The target is the hydrogenase maturation nickel metallochaperone HypA from Actinomycetes.

Target sequence: MHEIGYCAGVLEAVERRAAGRPVARIGVLVGALHRISPAAFEQSFQLVADGGVASGARTEVAIAPVRASCTACPAAFESTEASPACPDCHSTQVATQGGDELVLQWVEYTEAQDGAAAREHAGPVPVAVREDH

Starting antibody Fv, with its heavy chain (HC) and light chain (LC) each numbered sequentially: VH: QVQLKQSDAELVKPGASVKISCKASGYNFTNNDMHWVKQKPEQGLDWIGYIDPYSGDIKYNEKFKDKVTLTADKSSSTASMHLNSLTSEDSAVYFCKRGVGDTDYWGQGTTLTVSS VL: DILMTQSHKFMSTSVGDRVSITCKASQDIIIVLAWYQQKPGRSPKVLIYSASSRNTGVPDRFTGSGSGTDFTLTISNVQSEDLTDYFCQQYYNEPYTFGVGTKLELK

Backbone model:
Amino acid sequence: MHEIGYCAGVLEAVERRAAGRPVARIGVLVGALHRISPAAFEQSFQLVADGGVASGARTEVAIAPVRASCTACPAAFESTEASPACPDCHSTQVATQGGDELVLQWVEYTEAQDGAAAREHAGPVPVAVREDH
Amino acid sequence: QVQLKQSDAELVKPGASVKISCKASGYNFTNNDMHWVKQKPEQGLDWIGYIDPYSGDIKYNEKFKDKVTLTADKSSSTASMHLNSLTSEDSAVYFCKRGVGDTDYWGQGTTLTVSS
Amino acid sequence: DILMTQSHKFMSTSVGDRVSITCKASQDIIIVLAWYQQKPGRSPKVLIYSASSRNTGVPDRFTGSGSGTDFTLTISNVQSEDLTDYFCQQYYNEPYTFGVGTKLELK
Repeated sequence: MHEIGYCAGVLEAVERRAAGRPVARIGVLVGALHRISPAAFEQSFQLVADGGVASGARTEVAIAPVRASCTACPAAFESTEASPACPDCHSTQVATQGGDELVLQWVEYTEAQDGAAAREHAGPVPVAVREDH
Repeated sequence: QVQLKQSDAELVKPGASVKISCKASGYNFTNNDMHWVKQKPEQGLDWIGYIDPYSGDIKYNEKFKDKVTLTADKSSSTASMHLNSLTSEDSAVYFCKRGVGDTDYWGQGTTLTVSS
Repeated sequence: DILMTQSHKFMSTSVGDRVSITCKASQDIIIVLAWYQQKPGRSPKVLIYSASSRNTGVPDRFTGSGSGTDFTLTISNVQSEDLTDYFCQQYYNEPYTFGVGTKLELK
């Protein structure tokens, strides 16, 4: 699963931010070009996180859109699809910008029994994708 | 219920120092960053920095790094901001706030007036 | 530093109207933007986070849109209590920065 490499990078950022605190949930911003399903991301994240501070943690994945310009007509638009077709002329000749992001947005820590979850949003932390495989 | 209760308004002379406190209740103080924001009526909002009450890690906006010292006391659930060498440019309302995004919650503000 | 520009300091509207407040970032912040409402003498209150996610308790008439550098807060069916100040803020990179605000006024 290509998601394993992305999840390992996110986990490193989570562990650094948590500094030993147990993690219940994370929020991740994933560029559309990565073609990652939220469900597959959560399964892979839980796999790599098993046995650590983020063991069993849930994920909330947001897809960052591409900004697209049609090359066959003057249309400009946004899409959460990696390879969008032009909504005006239906051409697949579309130039895209953005959509390659992998960002840890927030970490939510486990609360002792009181039902008031605490969530730390110390700002987004860009996640380095490991490429040594 | 989340509360951030800030210390009372201050009237101080130029050159003095002041400490503005922010007492948190209704949530786990150590699991959320505490941010500080300066508001002047004509100049809007400036982010000062934050402290992580769990680790003690601090980030300052460079613009305030020599003006401000942030602290957090876990035992009293109180974050504090110390401002030194006060000038009239430091006159503003100062807010503590929990987090950003969906955890964002603001104290009531502390008005600081620096006057000769 | 990422500069946040709200091009209109004042906007006039009427109760029941639709109004759009704009905010432009000096560099790509993806969707890592919040919108605040502030009433006189009060603390700011977050309306929208992550560019388009409505915070708990915020009425449906408030919608956020945009990504990259251009963002919009739209208020449909403006109510009298909406005639106040609105700020955008980026929290993508430190230092976090705010727009100077837009005041909605009665026409």

All structures and binding outcomes here come from computational prediction rather than measurement.

## Variant 1: HC 98

Changing R to L at HC position 98, in CDR-H3, is predicted to strengthen binding. Neither side chain holds a steady contact with the target. Elsewhere, LC D28 gains a hydrogen bond to target Q97, while HC Y54 stops packing against target A19. Removing a positive charge may suit a binding site rich in arginines, but the contacts offer no direct explanation. This variant becomes the incumbent.

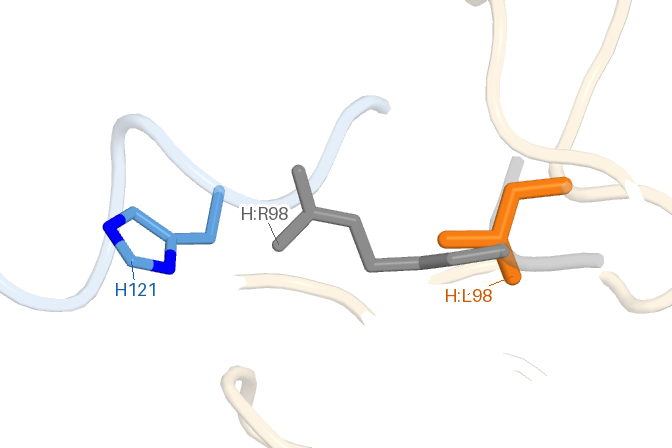
R to L at HC position 98 near target H121, with the old side chain gray, the new one orange and target residues blue. Only one of the repeated predictions is pictured each time, with dashes for its possible hydrogen bonds; the text follows the consensus of the predictions, so the two can differ.

## Variant 2: HC 105 and LC 31, 91, 92

This variant combines Y to L at HC position 105 with I to R at LC position 31, Y to D at LC position 91 and Y to H at LC position 92. Predicted affinity falls sharply, and no reliable binding arrangement emerges.

In the incumbent, LC I31 packs against target L29, LC Y91 grazes target Q105, and the other two tyrosines have no lasting contact. Arginine may be a poor partner for the nonpolar target L29, but the four effects cannot be separated. None of the changes is kept.

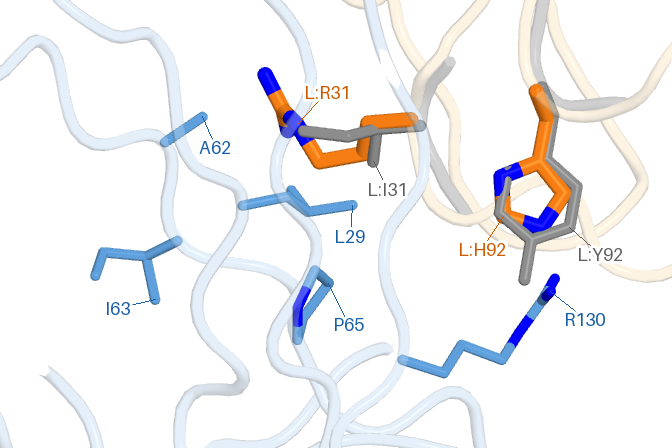
I to R at LC position 31 and Y to H at LC position 92, overlaid on the earlier pose near target L29, I63 and P65.

## Variant 3: HC 99

G to Y at HC position 99 is disfavored by the calculation. The glycine has no steady target contact, whereas the tyrosine packs against target H121. The added contact does not account for the decline; CDR-H3 may need the small size or backbone freedom of glycine here. HC G99 stays.

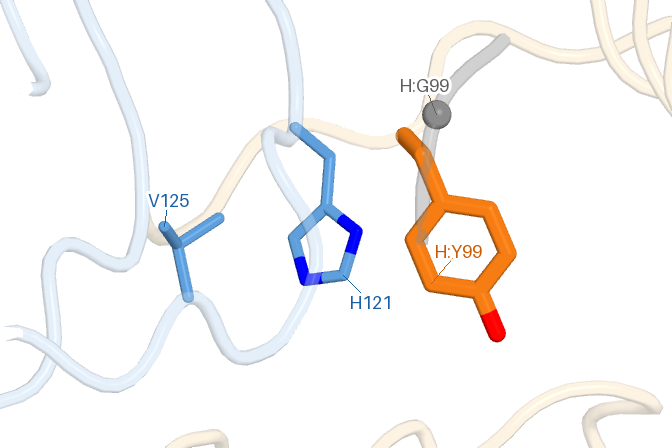
G to Y at HC position 99, with target H121 and V125.

## Variant 4: LC 28

Replacing D with Y at LC position 28, in CDR-L1, is expected to reduce affinity greatly. The aspartate forms a salt bridge with target R67 and both hydrogen-bonds to and packs against target Q97, despite the like charge of target E101 nearby. Tyrosine gives up these interactions and rests on target G98 and E101.

The binder shifts, with HC N32 gaining packing and a backbone hydrogen bond at target A117, and HC Y54 regaining target A19. These gains apparently cannot replace the carboxylate's polar contacts, and the incumbent stands.

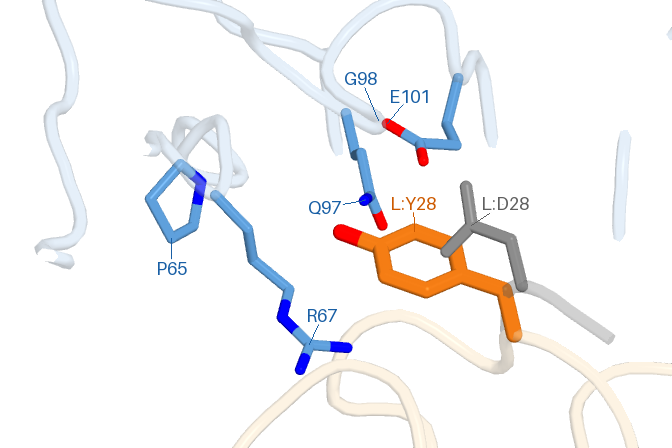
D to Y at LC position 28, with target R67, Q97, G98 and E101.

## Variant 5: LC 30

With I to L at LC position 30, predicted affinity falls steeply. Isoleucine packs against target L29, A64, R67 and E101, and leucine retains only the last. HC N32 gains a hydrogen bond to the backbone of target A117, but HC N28 loses its bond to target E111. Since the two side chains are isomers, shape is the likely issue: branching at the beta carbon may fit this surface better. The change is dropped.

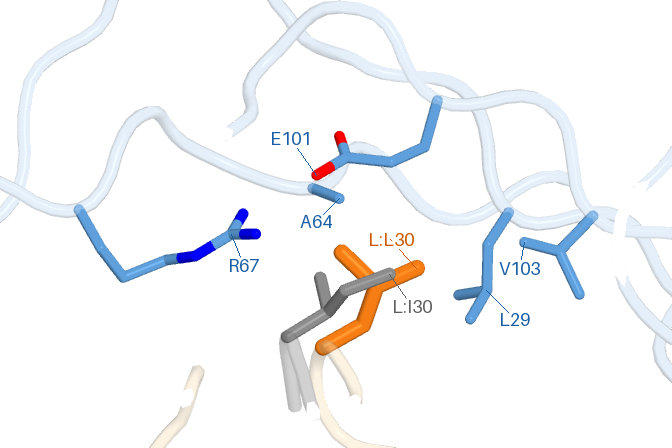
I to L at LC position 30, with target L29, A64, R67 and E101.

## Variant 6: HC 31

N to L at HC position 31, in CDR-H1, is predicted to weaken binding substantially. Asparagine packs against target Y109, and leucine reaches target E111 and A118 as well. The broader contact leaves the result unexplained, although a purely nonpolar group may sit poorly against the charged target E111. The incumbent is unchanged.

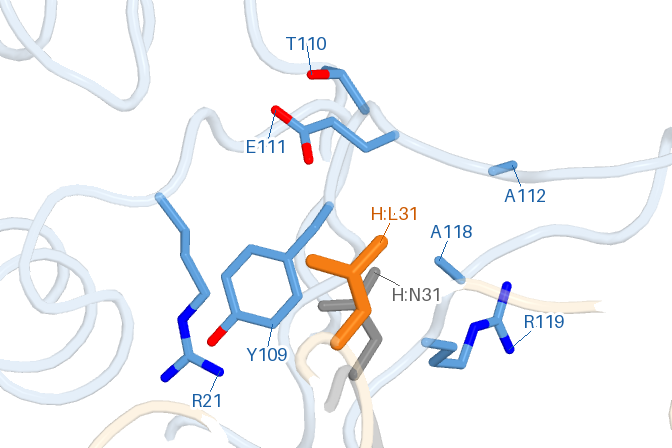
N to L at HC position 31, with target Y109, E111 and A118.

## Variant 7: HC 31, 33, 52, 54

Four HC changes come together: N to D at position 31, D to Y at position 33, D to L at position 52 and Y to K at position 54. The calculation strongly disfavors the set and finds no dependable pose.

In the incumbent, HC N31 packs on target Y109 and HC Y54 on target R21, while HC D33 and D52 lightly touch target R17 and R21, respectively. Removing two acids and adding a lysine beside these arginines plausibly spoils the charge match, though no single change can be blamed. All four are discarded.

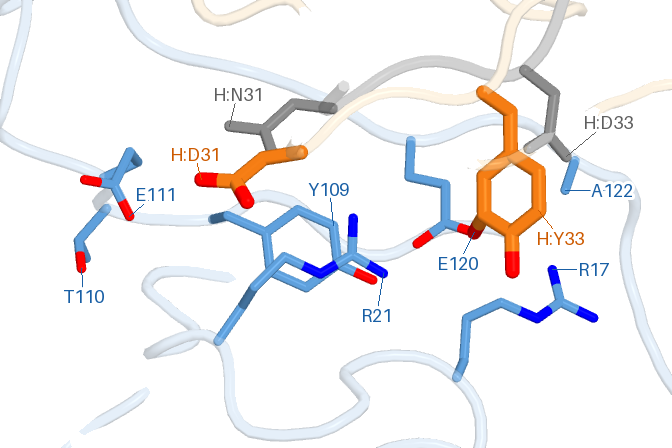
N to D at HC position 31 and D to Y at HC position 33, with target R17, R21, Y109 and E120.

## Variant 8: LC 93

N to D at LC position 93, in CDR-L3, is expected to reduce affinity. The change adds a negative charge with little difference in size, but neither residue engages the target consistently, so the contacts reveal no cause. LC N93 is retained.

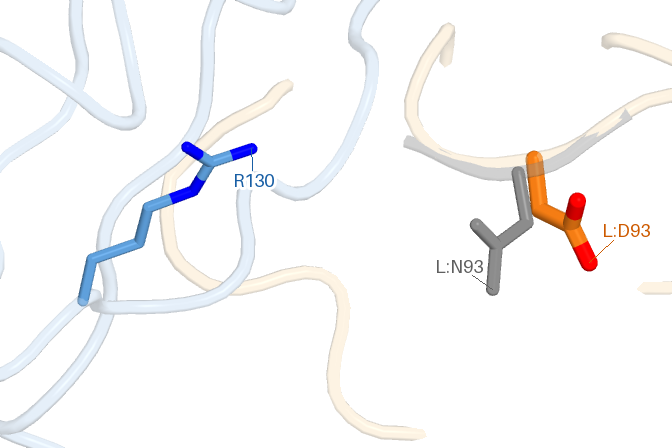
N to D at LC position 93, with target R130.

## Variant 9: LC 32

For V to S at LC position 32, predicted affinity falls by a wide margin. Valine brushes target L29 and Q105, and serine only the latter. The hydrogen bond from HC N28 to target E111 also disappears. The local loss seems small for such an effect, so valine may also help support the shape of CDR-L1. It stays in place.

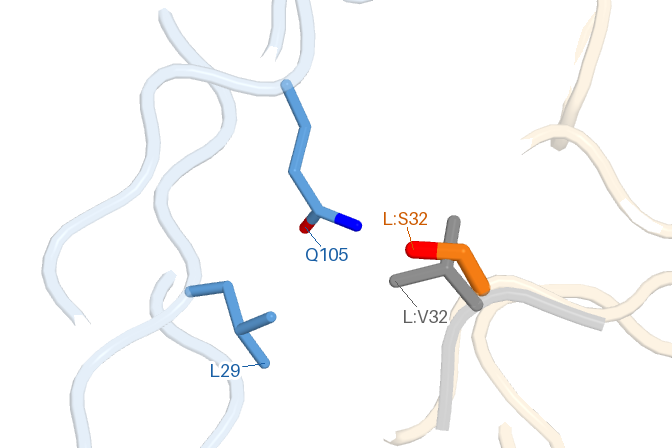
V to S at LC position 32, with target L29 and Q105.

## Variant 10: HC 31

Changing N to G at HC position 31 is predicted to weaken binding. Packing against target Y109 gives way to glancing contacts with target Y109, A118, R119 and E120, and HC N28 again loses its hydrogen bond to target E111. Together with the leucine result, this suggests that the position wants a side chain, but that nonpolar bulk alone is insufficient. Glycine is not adopted.

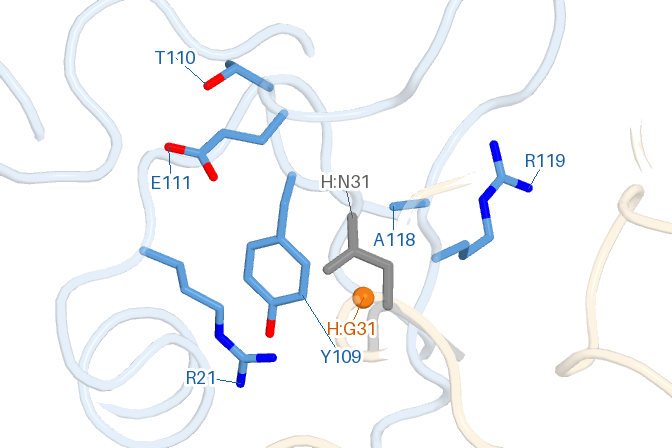
N to G at HC position 31, with target Y109, E111, A118 and R119.

## Variant 11: HC 28, 31 and LC 30, 31

Here N to K at HC position 28 and N to Y at HC position 31 join I to V at LC position 30 and I to M at LC position 31. The combination is expected to enhance affinity.

HC Y31 extends the packing on target Y109 to target R21 and A118, plausibly because its flat ring suits both aromatic and arginine neighbors. HC K28 only skims target E111, giving up the asparagine's hydrogen bond. LC V30 remains beta-branched and keeps target L29 and E101, but loses target A64 and R67. The longer LC M31 reaches target A64 while holding target L29.

The binder also repositions: HC Y27 packs on target A117, and HC N32 hydrogen-bonds to the backbone of target A116 and A117. No change can be credited individually, and all four carry forward in the new incumbent.

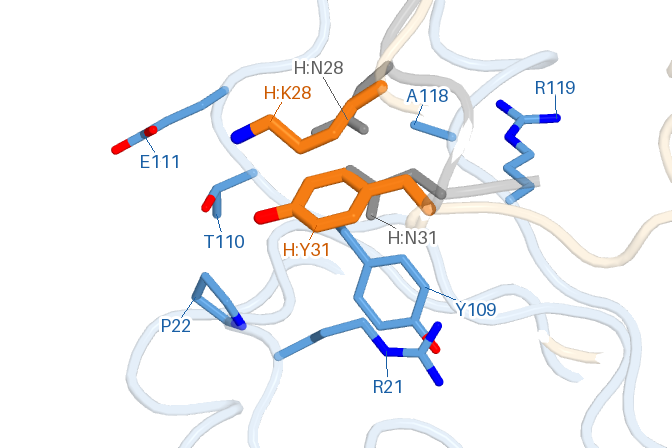
N to Y at HC position 31 and N to K at HC position 28, with target R21, Y109, E111 and A118.

## Variant 12: HC 31, 32, 105 and LC 28

The changes are Y to F at HC position 31, N to V at HC position 32, Y to F at HC position 105 and D to L at LC position 28. Predicted affinity falls drastically, leaving no credible pose.

Each change removes a polar group. In the incumbent, HC N32 hydrogen-bonds to the backbone of target A116, A117 and R119, HC Y105 hydrogen-bonds to target D114, and LC D28 binds target R67 and Q97. Phenylalanine could preserve the packing at HC position 31, so these other interactions are the likelier losses, though none is tested alone here. The incumbent holds.

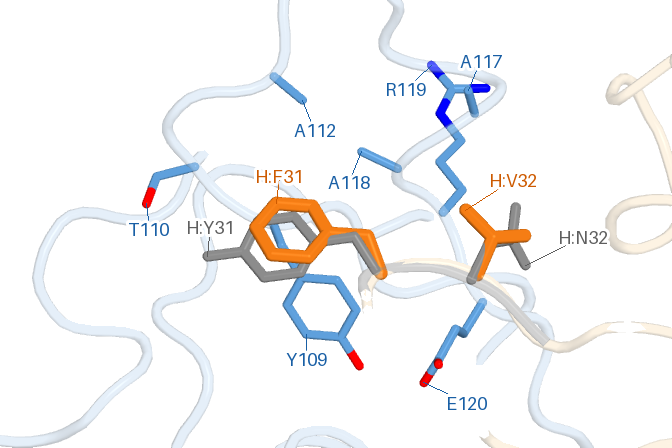
Y to F at HC position 31 and N to V at HC position 32, overlaid on the earlier pose with target Y109, A117, A118 and R119.

## Variant 13: HC 52

D to T at HC position 52, in CDR-H2, is heavily disfavored by the calculation. In the incumbent, the aspartate forms salt bridges with target R17 and R21, whereas neutral threonine scarcely reaches target R21. HC Y31 also loses target A118, and HC N32 loses its bonds to target A116 and R119.

A new backbone hydrogen bond between HC D33 and target E120 does not compensate. The salt bridges seem to help seat the neighboring CDR-H1 as well, and HC D52 is kept.

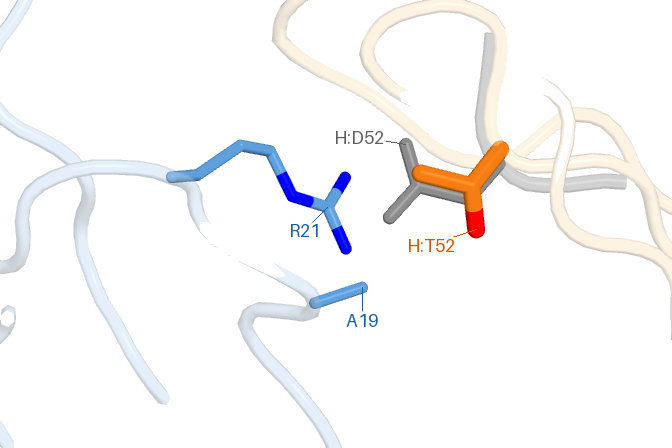
D to T at HC position 52, with the old binder overlaid on the new pose beside target A19 and R21.

## Variant 14: HC 52, 54, 105 and LC 32

This variant makes D to L at HC position 52, Y to T at HC position 54, Y to D at HC position 105 and V to Y at LC position 32. Together they are predicted to weaken binding severely, with no trustworthy placement on the target.

Leucine cannot form the salt bridges, and threonine removes the ring that packs on target A19 and R21. HC D105 would put an acid next to target D114, while LC Y32 adds bulk where valine just brushes target L29 and H121. The charge loss at HC position 52 may suffice, given variant 13, but the others could contribute. The set is rejected.

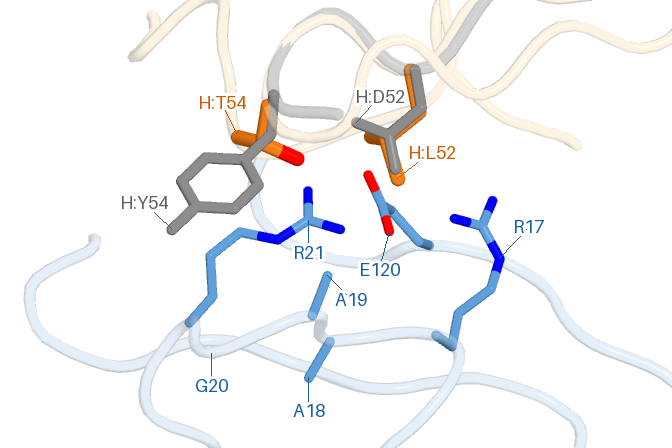
D to L at HC position 52 and Y to T at HC position 54, overlaid on the earlier pose with target R17, A19 and R21.

## The resulting design

The best design overall is variant 11: VH: QVQLKQSDAELVKPGASVKISCKASGYKFTYNDMHWVKQKPEQGLDWIGYIDPYSGDIKYNEKFKDKVTLTADKSSSTASMHLNSLTSEDSAVYFCKLGVGDTDYWGQGTTLTVSS VL: DILMTQSHKFMSTSVGDRVSITCKASQDIVMVLAWYQQKPGRSPKVLIYSASSRNTGVPDRFTGSGSGTDFTLTISNVQSEDLTDYFCQQYYNEPYTFGVGTKLELK

It differs from the start by HC K28, Y31 and L98 and LC V30 and M31. Its predicted binding is much stronger than that of the start, and the modelled interface is moderately confident.

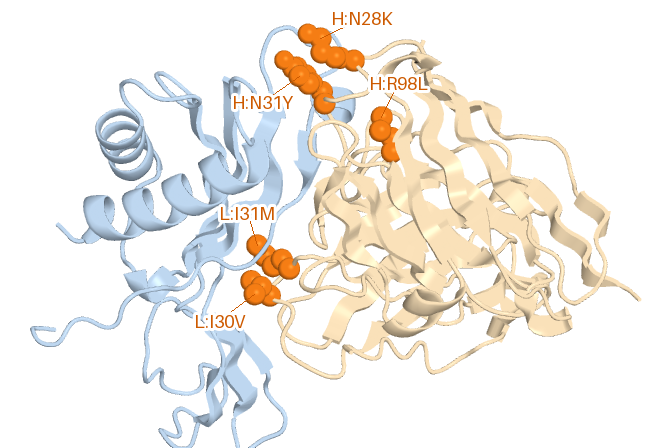
The whole final complex, with the target pale blue, the binder pale orange and side chains that differ from the start as orange spheres.

## What the target wants

The predictions favor acids facing the target's arginines. Single changes support HC D52 against target R17 and R21, and LC D28 against target R67 and Q97. HC D33 and D102 add modelled salt bridges to target R17 and R119, respectively.

The favored design also has aromatic rings at HC positions 31 and 54 against target R21, and hydrogen-bonding side chains at HC positions 32 and 105 for the target stretch from D114 to R119. These preferences rest on contacts and combined changes, so they are less certain. HC L98, favored over arginine on its own, packs on target A117 in the final model.

Near target L29, the calculation favors nonpolar side chains: beta-branched at LC position 30, methionine or isoleucine at LC position 31, and valine at LC position 32. It argues against neutralizing HC D52 or LC D28, and against leucine at LC position 30, serine at LC position 32, aspartate at LC position 93, leucine or glycine at HC position 31, and tyrosine at HC position 99. Extra contact alone is an unreliable guide to predicted affinity here.